# Antibody Fv variants against a cyanobacterial DUF4926 protein

The target is a DUF4926 domain-containing protein from Cyanophyceae, possibly a single domain of the full protein.

Target sequence: MKTPQLLDTIAIVKPISIDRLSLMESEYEFNGTLPVGLVGTIVNIHEHNREIDYLVEFADSDGCEFAIAYLQASEFITLQYELTAA

The binder is an antibody Fv with a heavy chain (HC) and a light chain (LC), each numbered sequentially rather than by an antibody scheme.

Starting design: VH: QVQLVQSGAEVKKPGASVKVSCKASGYTFTKYAINWMRQAPGQGLEWMGWIIVLVGYTTYADKFQGRVTFTLDTSISTAYMELSRLRSDDTAVYYCARVAGDFPDELGYWGQGTLVTVSS VL: DVVMTQSPLSLPVTLGQPASISCRSSQSLQEGKTVNFLHWYLQKPGQSPQLLIYLASNRASGVPDRFSGSGSGTDFTLKISRVEAEDVGVYYCMQNPEVTYTFGQGTKLEIK

Folding the sequences together gives this model.
């Protein structure tokens, strides 16, 4: 597995709770979690003393940015993006 | 409108394998992971793992690691679960399930179940 | 991993009376300030499971308001304020704060 890099496409491999999200629309109340398999893009990498955090941006089904979160490498897989459905 | 329709009941001998299908309709098949559960007669539910349909990435529960394989045929919107080296205690109803939506993300759509009986 | 323990395992209830089901986890299911990764399912006779309560206290769409969930950390409760005949079945708690999902043993609710 390669080290995650800027602009890599990723899929989360655990649910990500609302407490870890910053929502793009402040008036939009989100109560729940992001599901396993949701795709996002690494938009920043932050290294501090002890570990690397990845800022990941998530888009809805229309391609509109709706949330960002800091994730650890163990919380996602990097994709060599390949559409598996027609 | 979302449906998960599973293959019919099967009877197998110990040591054989079984492959259960789960055909999805009413949504974009690649959008959501497929989870697999089972339920032995008179027993509770047991999670077996999931597959991220978009990319084919799988996670298996430790108990089933090495015996279970999840696969896909995206051209017919179908997921498969294959369990090998069957034992009598693998007799169960097997379910596929999908999350209700992006919000909430909990398992809201379930297949009808597939009874697999393992007997000599 | 996480062990989920339900009590009681068998719950005979008089029609119209309240019912209460307990779920205890071997680890805290709380993440952050308010989120608890604990969910409740009902499996009616001959049916697939259906989601009742998610994240400890939120009713799923179409679930009557006589169902309520509460609790945090390791101790959670599902309550039915007035049991109806359609409420018979097996109730399961489930957790998923990590990659794996775990169900409780189930509580069979019957009308006595």
């Amino acid at each position: 597995m390669k080290t995650p890099q800027l602009l890599d496409t990723i899929a989360i491999v655990k649910p990500i709770s609302i407490d870890r999200l910053s929502l793009m629309e402040s008036e939009y109340e989100f109560n729940g979690t992001l599901p396993v398999g949701l795709v996002g893009t690494i938009v920043n990498i932050h290294e501090h003393n002890r570990e690397i955090d990845y800022l990941v941006e998530f888009a809805d089904s229309d391609g509109c940015e709706f949330a960002i979160a800091y994730l650890q490498a163990s919380e996602f897989i990097t994709l060599q993006y390949e559409l598996t459905a027609a | 409108q979302v449906q998960l329709v599973q293959s019919g009941a099967e009877v197998k001998k110990p040591g054989a394998s079984v492959k259960v299908s789960c055909k999805a309709s009413g949504y974009t098949f690649t959008k959501y992971a497929i989870n697999w559960m089972r339920q032995a007669p008179g027993q509770g539910l047991e999670w077996m793992g999931w597959i991220i349909v978009l990319v084919g990435y799988t996670t298996y529960a430790d108990k089933f690691q090495g015996r279970v394989t999840f696969t896909l045929d995206t051209s017919i919107s179908t997921a498969y679960m294959e369990l090998s080296r069957l034992r009598s205690d693998d007799t169960a109803v097997y379910y596929c399930a999908r999350v209700a939506g992006d919000f909430p993300d909990e398992l809201g759509y379930w297949g009808q179940g597939t009874l697999v009986t393992v007997s000599s | 991993d996480v062990v989920m323990t339900q009590s009681p395992l068998s719950l005979p209830v008089t029609l119209g009376q309240p019912a209460s089901i307990s779920c205890r986890s071997s680890q805290s299911l709380q993440e952050g300030k308010t989120v608890n990764f604990l969910h409740w399912y009902l499996q009616k006779p001959g049916q697939s499971p259906q989601l009742l309560i998610y994240l400890a206290s939120n009713r799923a769409s179409g679930v009557p308001d006589r169902f309520s969930g509460s609790g945090s950390g390791t101790d959670f409760t599902l309550k039915i304020s007035r049991v109806e005949a359609e409420d018979v079945g097996v109730y399961y708690c489930m957790q998923n704060p990590e990659v794996t999902y775990t169900f409780g043993q189930g509580t069979k609710l019957e009308i006595k």

The site on the target is mostly loop. One stretch runs from Val13 through Lys14, Pro15 and Ser17 into a helical segment carrying Asp19 and Arg20. Another spans Tyr28 to Val36, while Val39, Phe66, Ile77 and Leu79 add hydrophobic surface.

All structures and binding outcomes here are computed, and none has been checked by experiment. Each mutant is built on the incumbent, the best design so far, and compared with it. The first incumbent is the starting design, which cannot be placed reliably on the target.

## CDR-H2 and CDR-L1

With HC Y57F and LC K33P in place, the target is predicted to be engaged about as well as by the incumbent, which stays. The edits remove a hydroxyl from CDR-H2 and put a rigid proline in CDR-L1. Neither design docks reliably, so contacts cannot be compared.

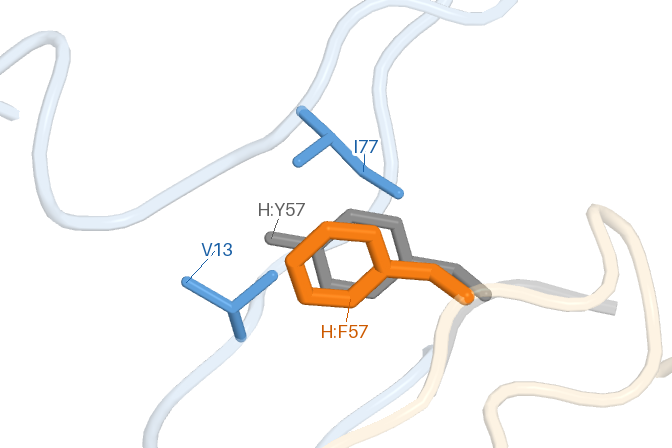
HC Y57F near target Val13 and Ile77, with the old side chain gray, the new one orange and target residues blue, as in all close-ups. These views use one predicted model apiece and draw its polar contacts as dashes; the text counts only contacts that most of the models share.

Put simply, HC V53Y/D102N with LC E31Q makes the modelled binder stick less tightly. CDR-H2 gains a bulky ring, while CDR-H3 and CDR-L1 each lose a negative charge. The placement remains uncertain, and no single edit can be blamed.

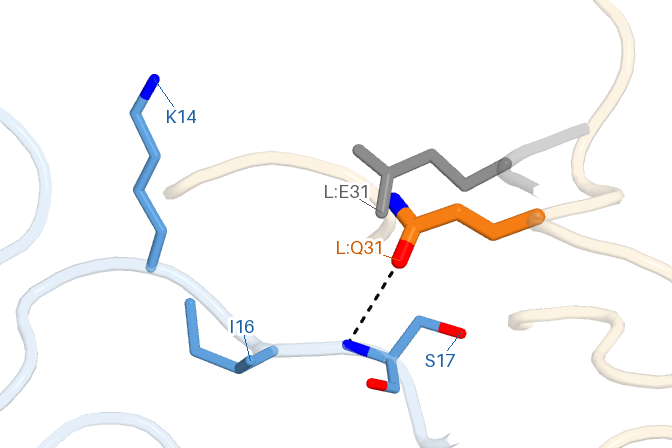
LC E31Q with target Lys14, Ile16 and Ser17.

For HC I52V/V55L, the computed effect on binding is unfavorable. Both CDR-H2 side chains stay aliphatic, one shrinking by a carbon and the other growing by one. There are no trustworthy contacts to explain the loss.

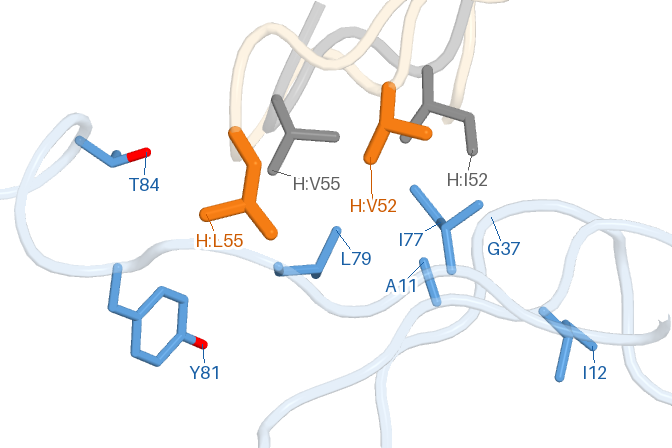
HC I52V/V55L with target Ile12, Gly37, Ile77 and Leu79.

## CDR-H3 and the surrounding loops

HC D105R undermines the predicted interaction. A short acidic side chain in CDR-H3 becomes long and basic. Either size or charge could be responsible, and the unsettled docking cannot distinguish them.

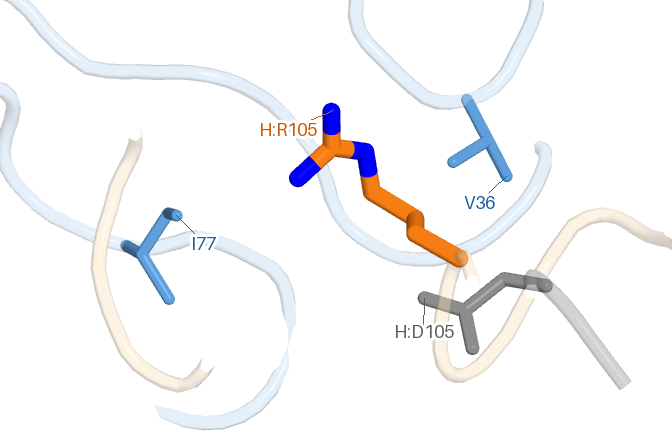
HC D105R near target Val36 and Ile77, with the old binder laid onto the new pose.

The mutant bearing HC V55R and LC V35H/Y54S is expected to engage the target less tightly than the incumbent. Two loop valines become larger and more polar, and a framework ring is removed. Without a dependable pose, the cause stays open.

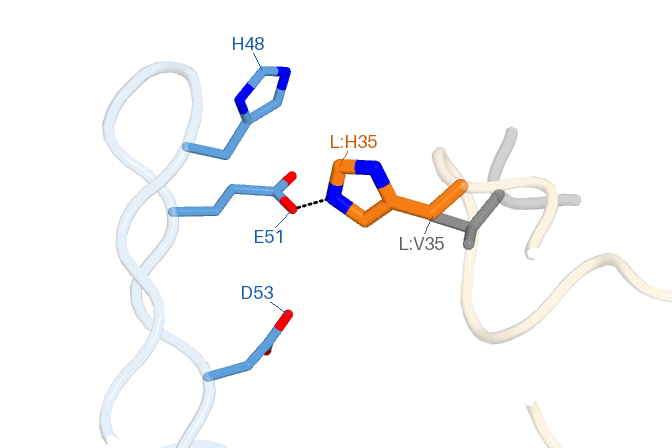
LC V35H near target His48, Glu51 and Asp53, with the old binder superposed on the new pose.

Following HC V55S and LC V35Y, predicted binding is reduced. The same valines now become a small polar residue in CDR-H2 and a large aromatic one in CDR-L1. Again the complex is too uncertain to interpret.

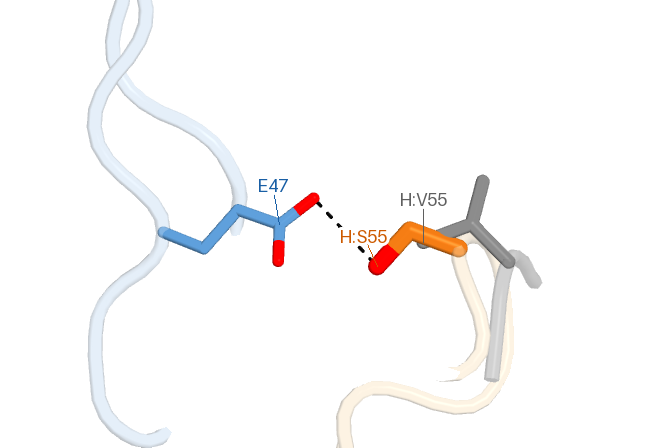
HC V55S near target Glu47, with the old binder overlaid on the new pose.

With HC A33I/L54M and LC F37N, modelled engagement is worse than the incumbent's. CDR-H1 gains bulk, CDR-H2 takes a more flexible side chain and CDR-L1 loses a ring. No reliable contacts emerge, and the starting design remains the incumbent.

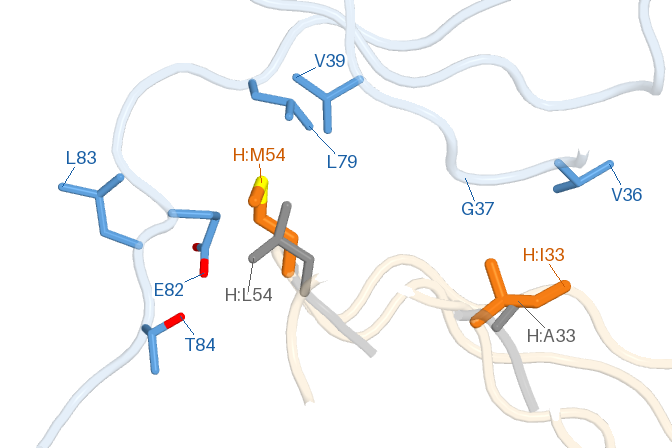
HC A33I/L54M with target Val36, Gly37, Val39, Leu79 and Leu83.

HC P104S with LC Y54F makes the binder stick more tightly in the prediction, and both edits are carried forward. The complex now has a credible pose, in which the HC Ser104 backbone hydrogen-bonds to the backbone of target Thr33. LC Phe54, in the framework, only grazes target Asn31. Replacing proline frees the backbone and restores an amide hydrogen, which plausibly helps CDR-H3 pair with the target loop, although neither edit is tested alone.

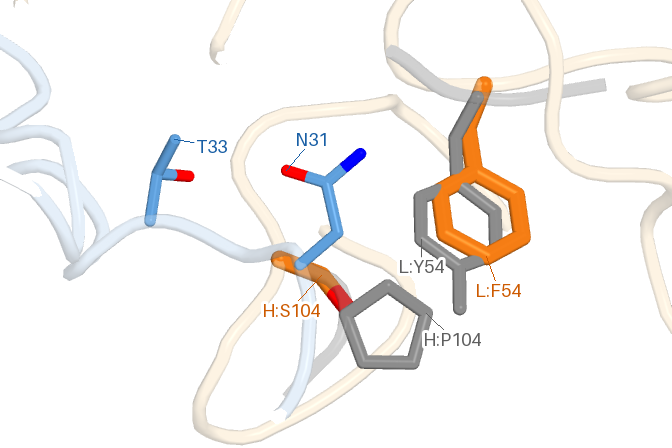
HC P104S and LC Y54F with target Asn31 and Thr33.

## Around target Ser17 and Tyr28

The predicted effect of LC V35Q on binding is unfavorable. In the incumbent, this CDR-L1 valine rests against target Ser17 while its backbone hydrogen-bonds to target Asp19. Glutamine gives up both for contact with target Ile18. LC Glu31 also loses its hydrogen bonds to target Ser17, and LC Leu55 leaves target Thr33. The longer polar side chain appears to shift the light chain out of register.

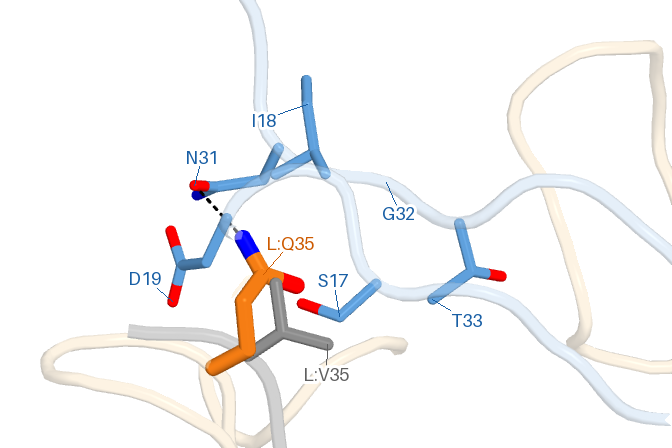
LC V35Q with target Ser17, Ile18, Asp19 and Thr33.

Owing to HC F103L and LC G32N/F37W, the modelled interaction is weakened. HC Phe103 nestles among target Tyr28, Phe30, Leu34 and Phe66 and makes a backbone hydrogen bond with target Thr33. Leucine keeps only the Tyr28 and Phe66 contacts. LC Asn32 gains a hydrogen bond to target Asp19, and LC Trp37 retains the old ring's partners, target Pro15, Ser17 and Thr33.

New HC contacts form elsewhere, but LC Glu31 loses its salt bridge to target Lys14. Poorer filling of the aromatic cluster is a likely contributor, though the edits are not separated.

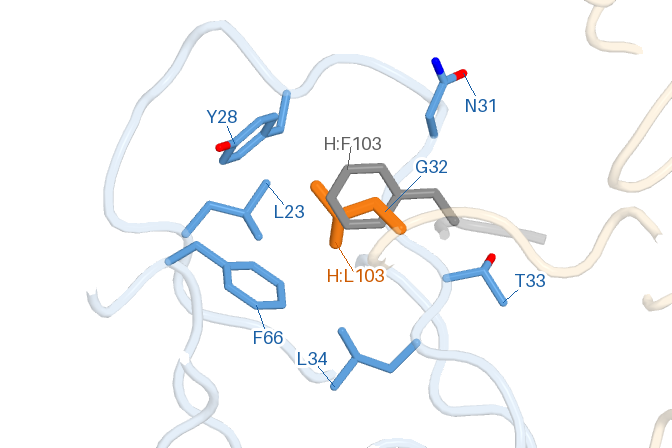
HC F103L with target Tyr28, Thr33, Leu34 and Phe66.

The mutant bearing LC E31D is predicted to engage the target about as tightly as the incumbent, so glutamate stays. LC Glu31 forms salt bridges with target Lys14 and Arg20 and hydrogen-bonds to both the side chain and backbone of target Ser17. The shorter aspartate still lies against Ser17 and bonds to its side chain, but loses the rest. New contacts, from HC Lys31 to target Ser61 and from LC Asn58 to target Asn31, may compensate.

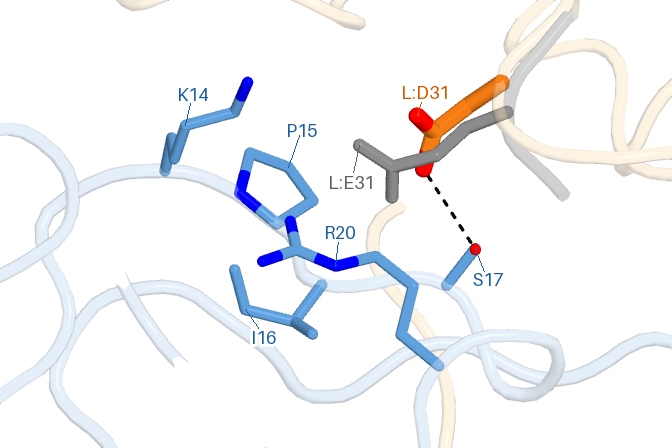
LC E31D with target Lys14, Ser17 and Arg20.

Following HC Y32F and LC K33P/E98G, computed binding is enhanced, and this mutant becomes the incumbent. LC Pro33 leans against target Asp19, where lysine made a backbone hydrogen bond. HC residue 32 has no persistent target contact in either form, and LC residue 98 only brushes target Lys14 and Pro15 before and after. These contacts do not explain the gain. Proline may steady CDR-L1, but it brought no clear benefit alongside HC Y57F earlier.

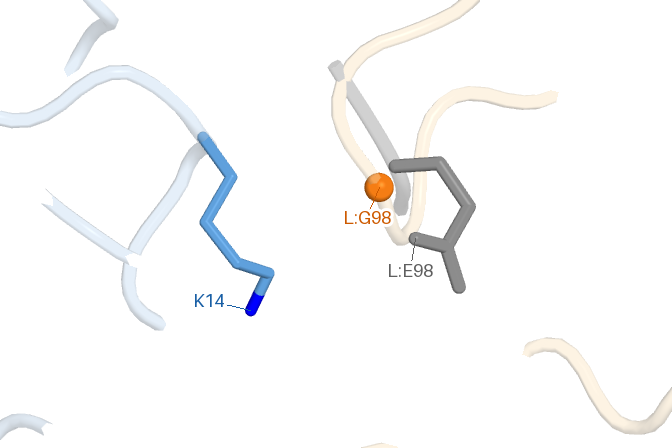
LC E98G beside target Lys14.

## CDR-H2 and the charged patch facing CDR-L1

With HC V53P and LC E31D in place, predicted engagement is worse than the incumbent's. Aspartate again holds target Ser17 but loses the salt bridges to target Lys14 and Arg20. HC residue 53 makes no lasting target contact either way. Since LC E31D alone was tolerated, the proline may be distorting CDR-H2, although the incumbent has changed since that comparison.

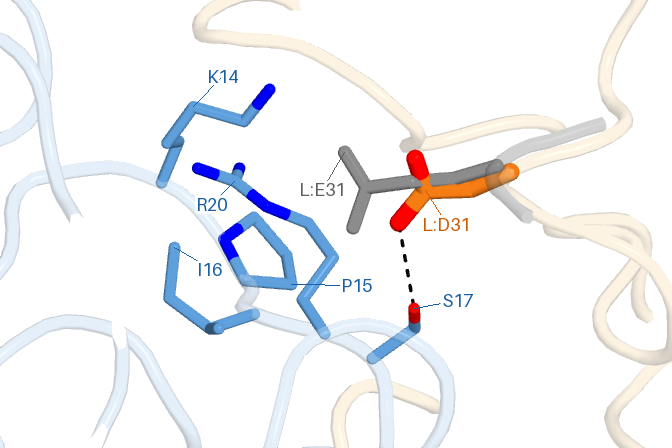
LC E31D with target Lys14, Pro15, Ser17 and Arg20.

Put simply, HC L54I/Y57R with LC T34N makes the modelled binder stick far less tightly. The edited positions reveal little: HC Ile54 gains contact with target Val39 and Leu79, HC Arg57 meets target Ile77 as tyrosine did, and LC Asn34 keeps the hydrogen bonds to target Asp19.

Elsewhere, despite some added hydrophobic contacts, HC Trp50 loses target Val13, and LC Glu31 loses target Lys14 and the Ser17 backbone. Placing a charge against hydrophobic surface may shift the whole interface, but no variant isolates that edit.

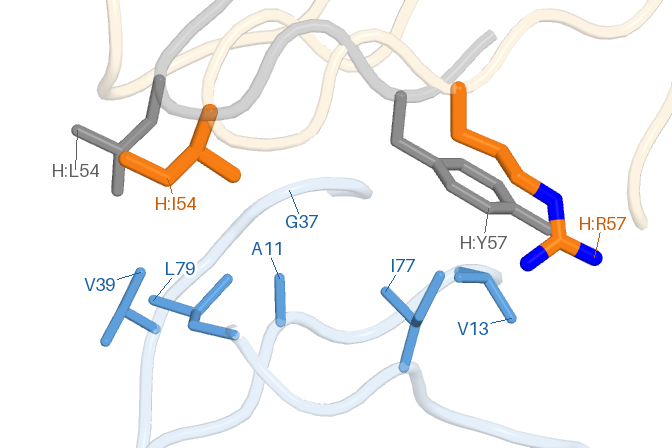
HC L54I/Y57R with target Val13, Val39, Ile77 and Leu79.

For LC E31K, the computed effect on binding is strongly unfavorable. The glutamate that bridged target Lys14 and Arg20 becomes positive, and the binder no longer docks reliably. Repulsion from those basic residues is the natural inference, and it fits the tolerance of aspartate as a lone edit.

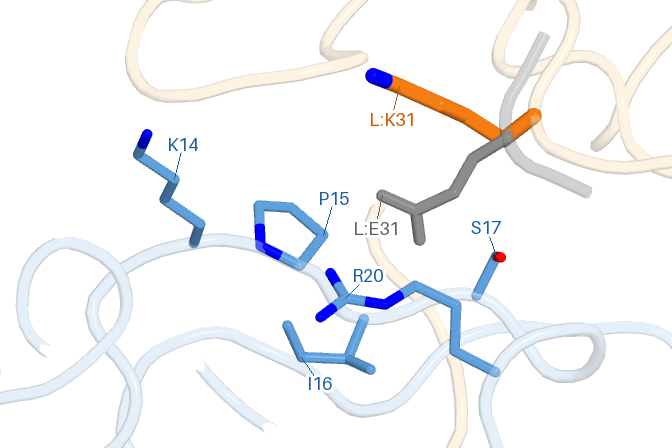
LC E31K with target Lys14, Ser17 and Arg20.

## Around target Pro15 and Thr33

HC D105S reinforces the predicted interaction and is carried forward. Serine keeps aspartate's contact with target Pro15 and its backbone and side-chain hydrogen bonds to target Thr33, while no longer pressing against that threonine. A small neutral side chain may supply the same bonds without the cost of partly burying a charge. That reading also fits the earlier loss with arginine.

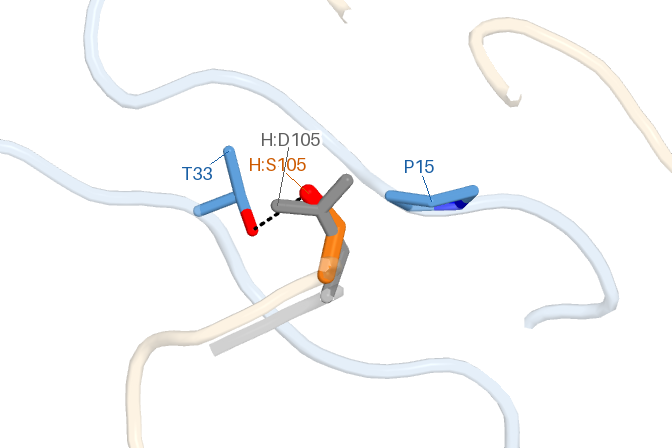
HC D105S with target Pro15 and Thr33.

The mutant bearing HC Y57L and LC E31K/V35Y is expected to engage the target far less tightly than the incumbent. The old side chains met target Ile77, the Lys14 and Arg20 pair, and Ser17, respectively, whereas the mutant has no dependable placement. LC E31K did comparable damage alone and may suffice here, so little can be concluded about the other edits.

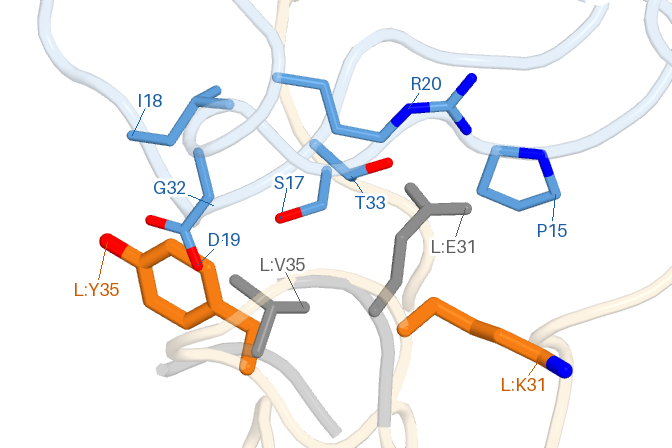
LC E31K/V35Y with target Pro15, Ser17, Asp19 and Arg20.

## The whole interface

The best design overall carries HC Y32F/P104S/D105S and LC K33P/Y54F/E98G. Its predicted binding is far better than the starting design's, and its interface is modelled with confidence.

Final design: VH: QVQLVQSGAEVKKPGASVKVSCKASGYTFTKFAINWMRQAPGQGLEWMGWIIVLVGYTTYADKFQGRVTFTLDTSISTAYMELSRLRSDDTAVYYCARVAGDFSSELGYWGQGTLVTVSS VL: DVVMTQSPLSLPVTLGQPASISCRSSQSLQEGPTVNFLHWYLQKPGQSPQLLIFLASNRASGVPDRFSGSGSGTDFTLKISRVEAEDVGVYYCMQNPGVTYTFGQGTKLEIK

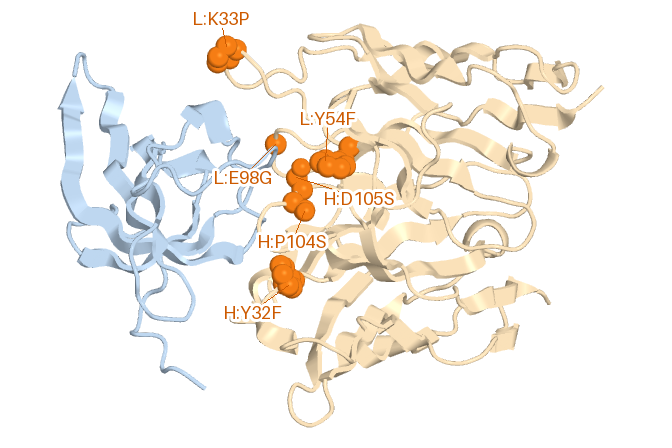
The final complex, with the target pale blue, the binder pale orange and side chains that differ from the start as orange spheres.

In CDR-H3, the predictions favor an aromatic ring at HC 103 among target Tyr28, Phe30, Leu34 and Phe66. They favor small neutral residues at HC 104 and 105, where serines complete a run of backbone hydrogen bonds to target Thr33.

In CDR-L1, they favor an acid at LC 31 facing target Lys14, Ser17 and Arg20, with glutamate long enough to form the salt bridges. LC Pro33, Thr34 and a compact Val35 hold target Asp19, while LC Phe37 spans target Pro15, Ser17 and Thr33. In CDR-H2, the favored surface is aromatic and aliphatic: HC Trp50, Ile52, Val55 and Tyr57 together cover target Val13, Val36, Ile77 and Leu79.

Single edits argue against lysine at LC 31 above all, and also against glutamine at LC 35 and arginine at HC 105. Less certainly, because the evidence comes from combined edits, the predictions favor keeping the ring at HC 103 and keeping arginine and proline out of CDR-H2.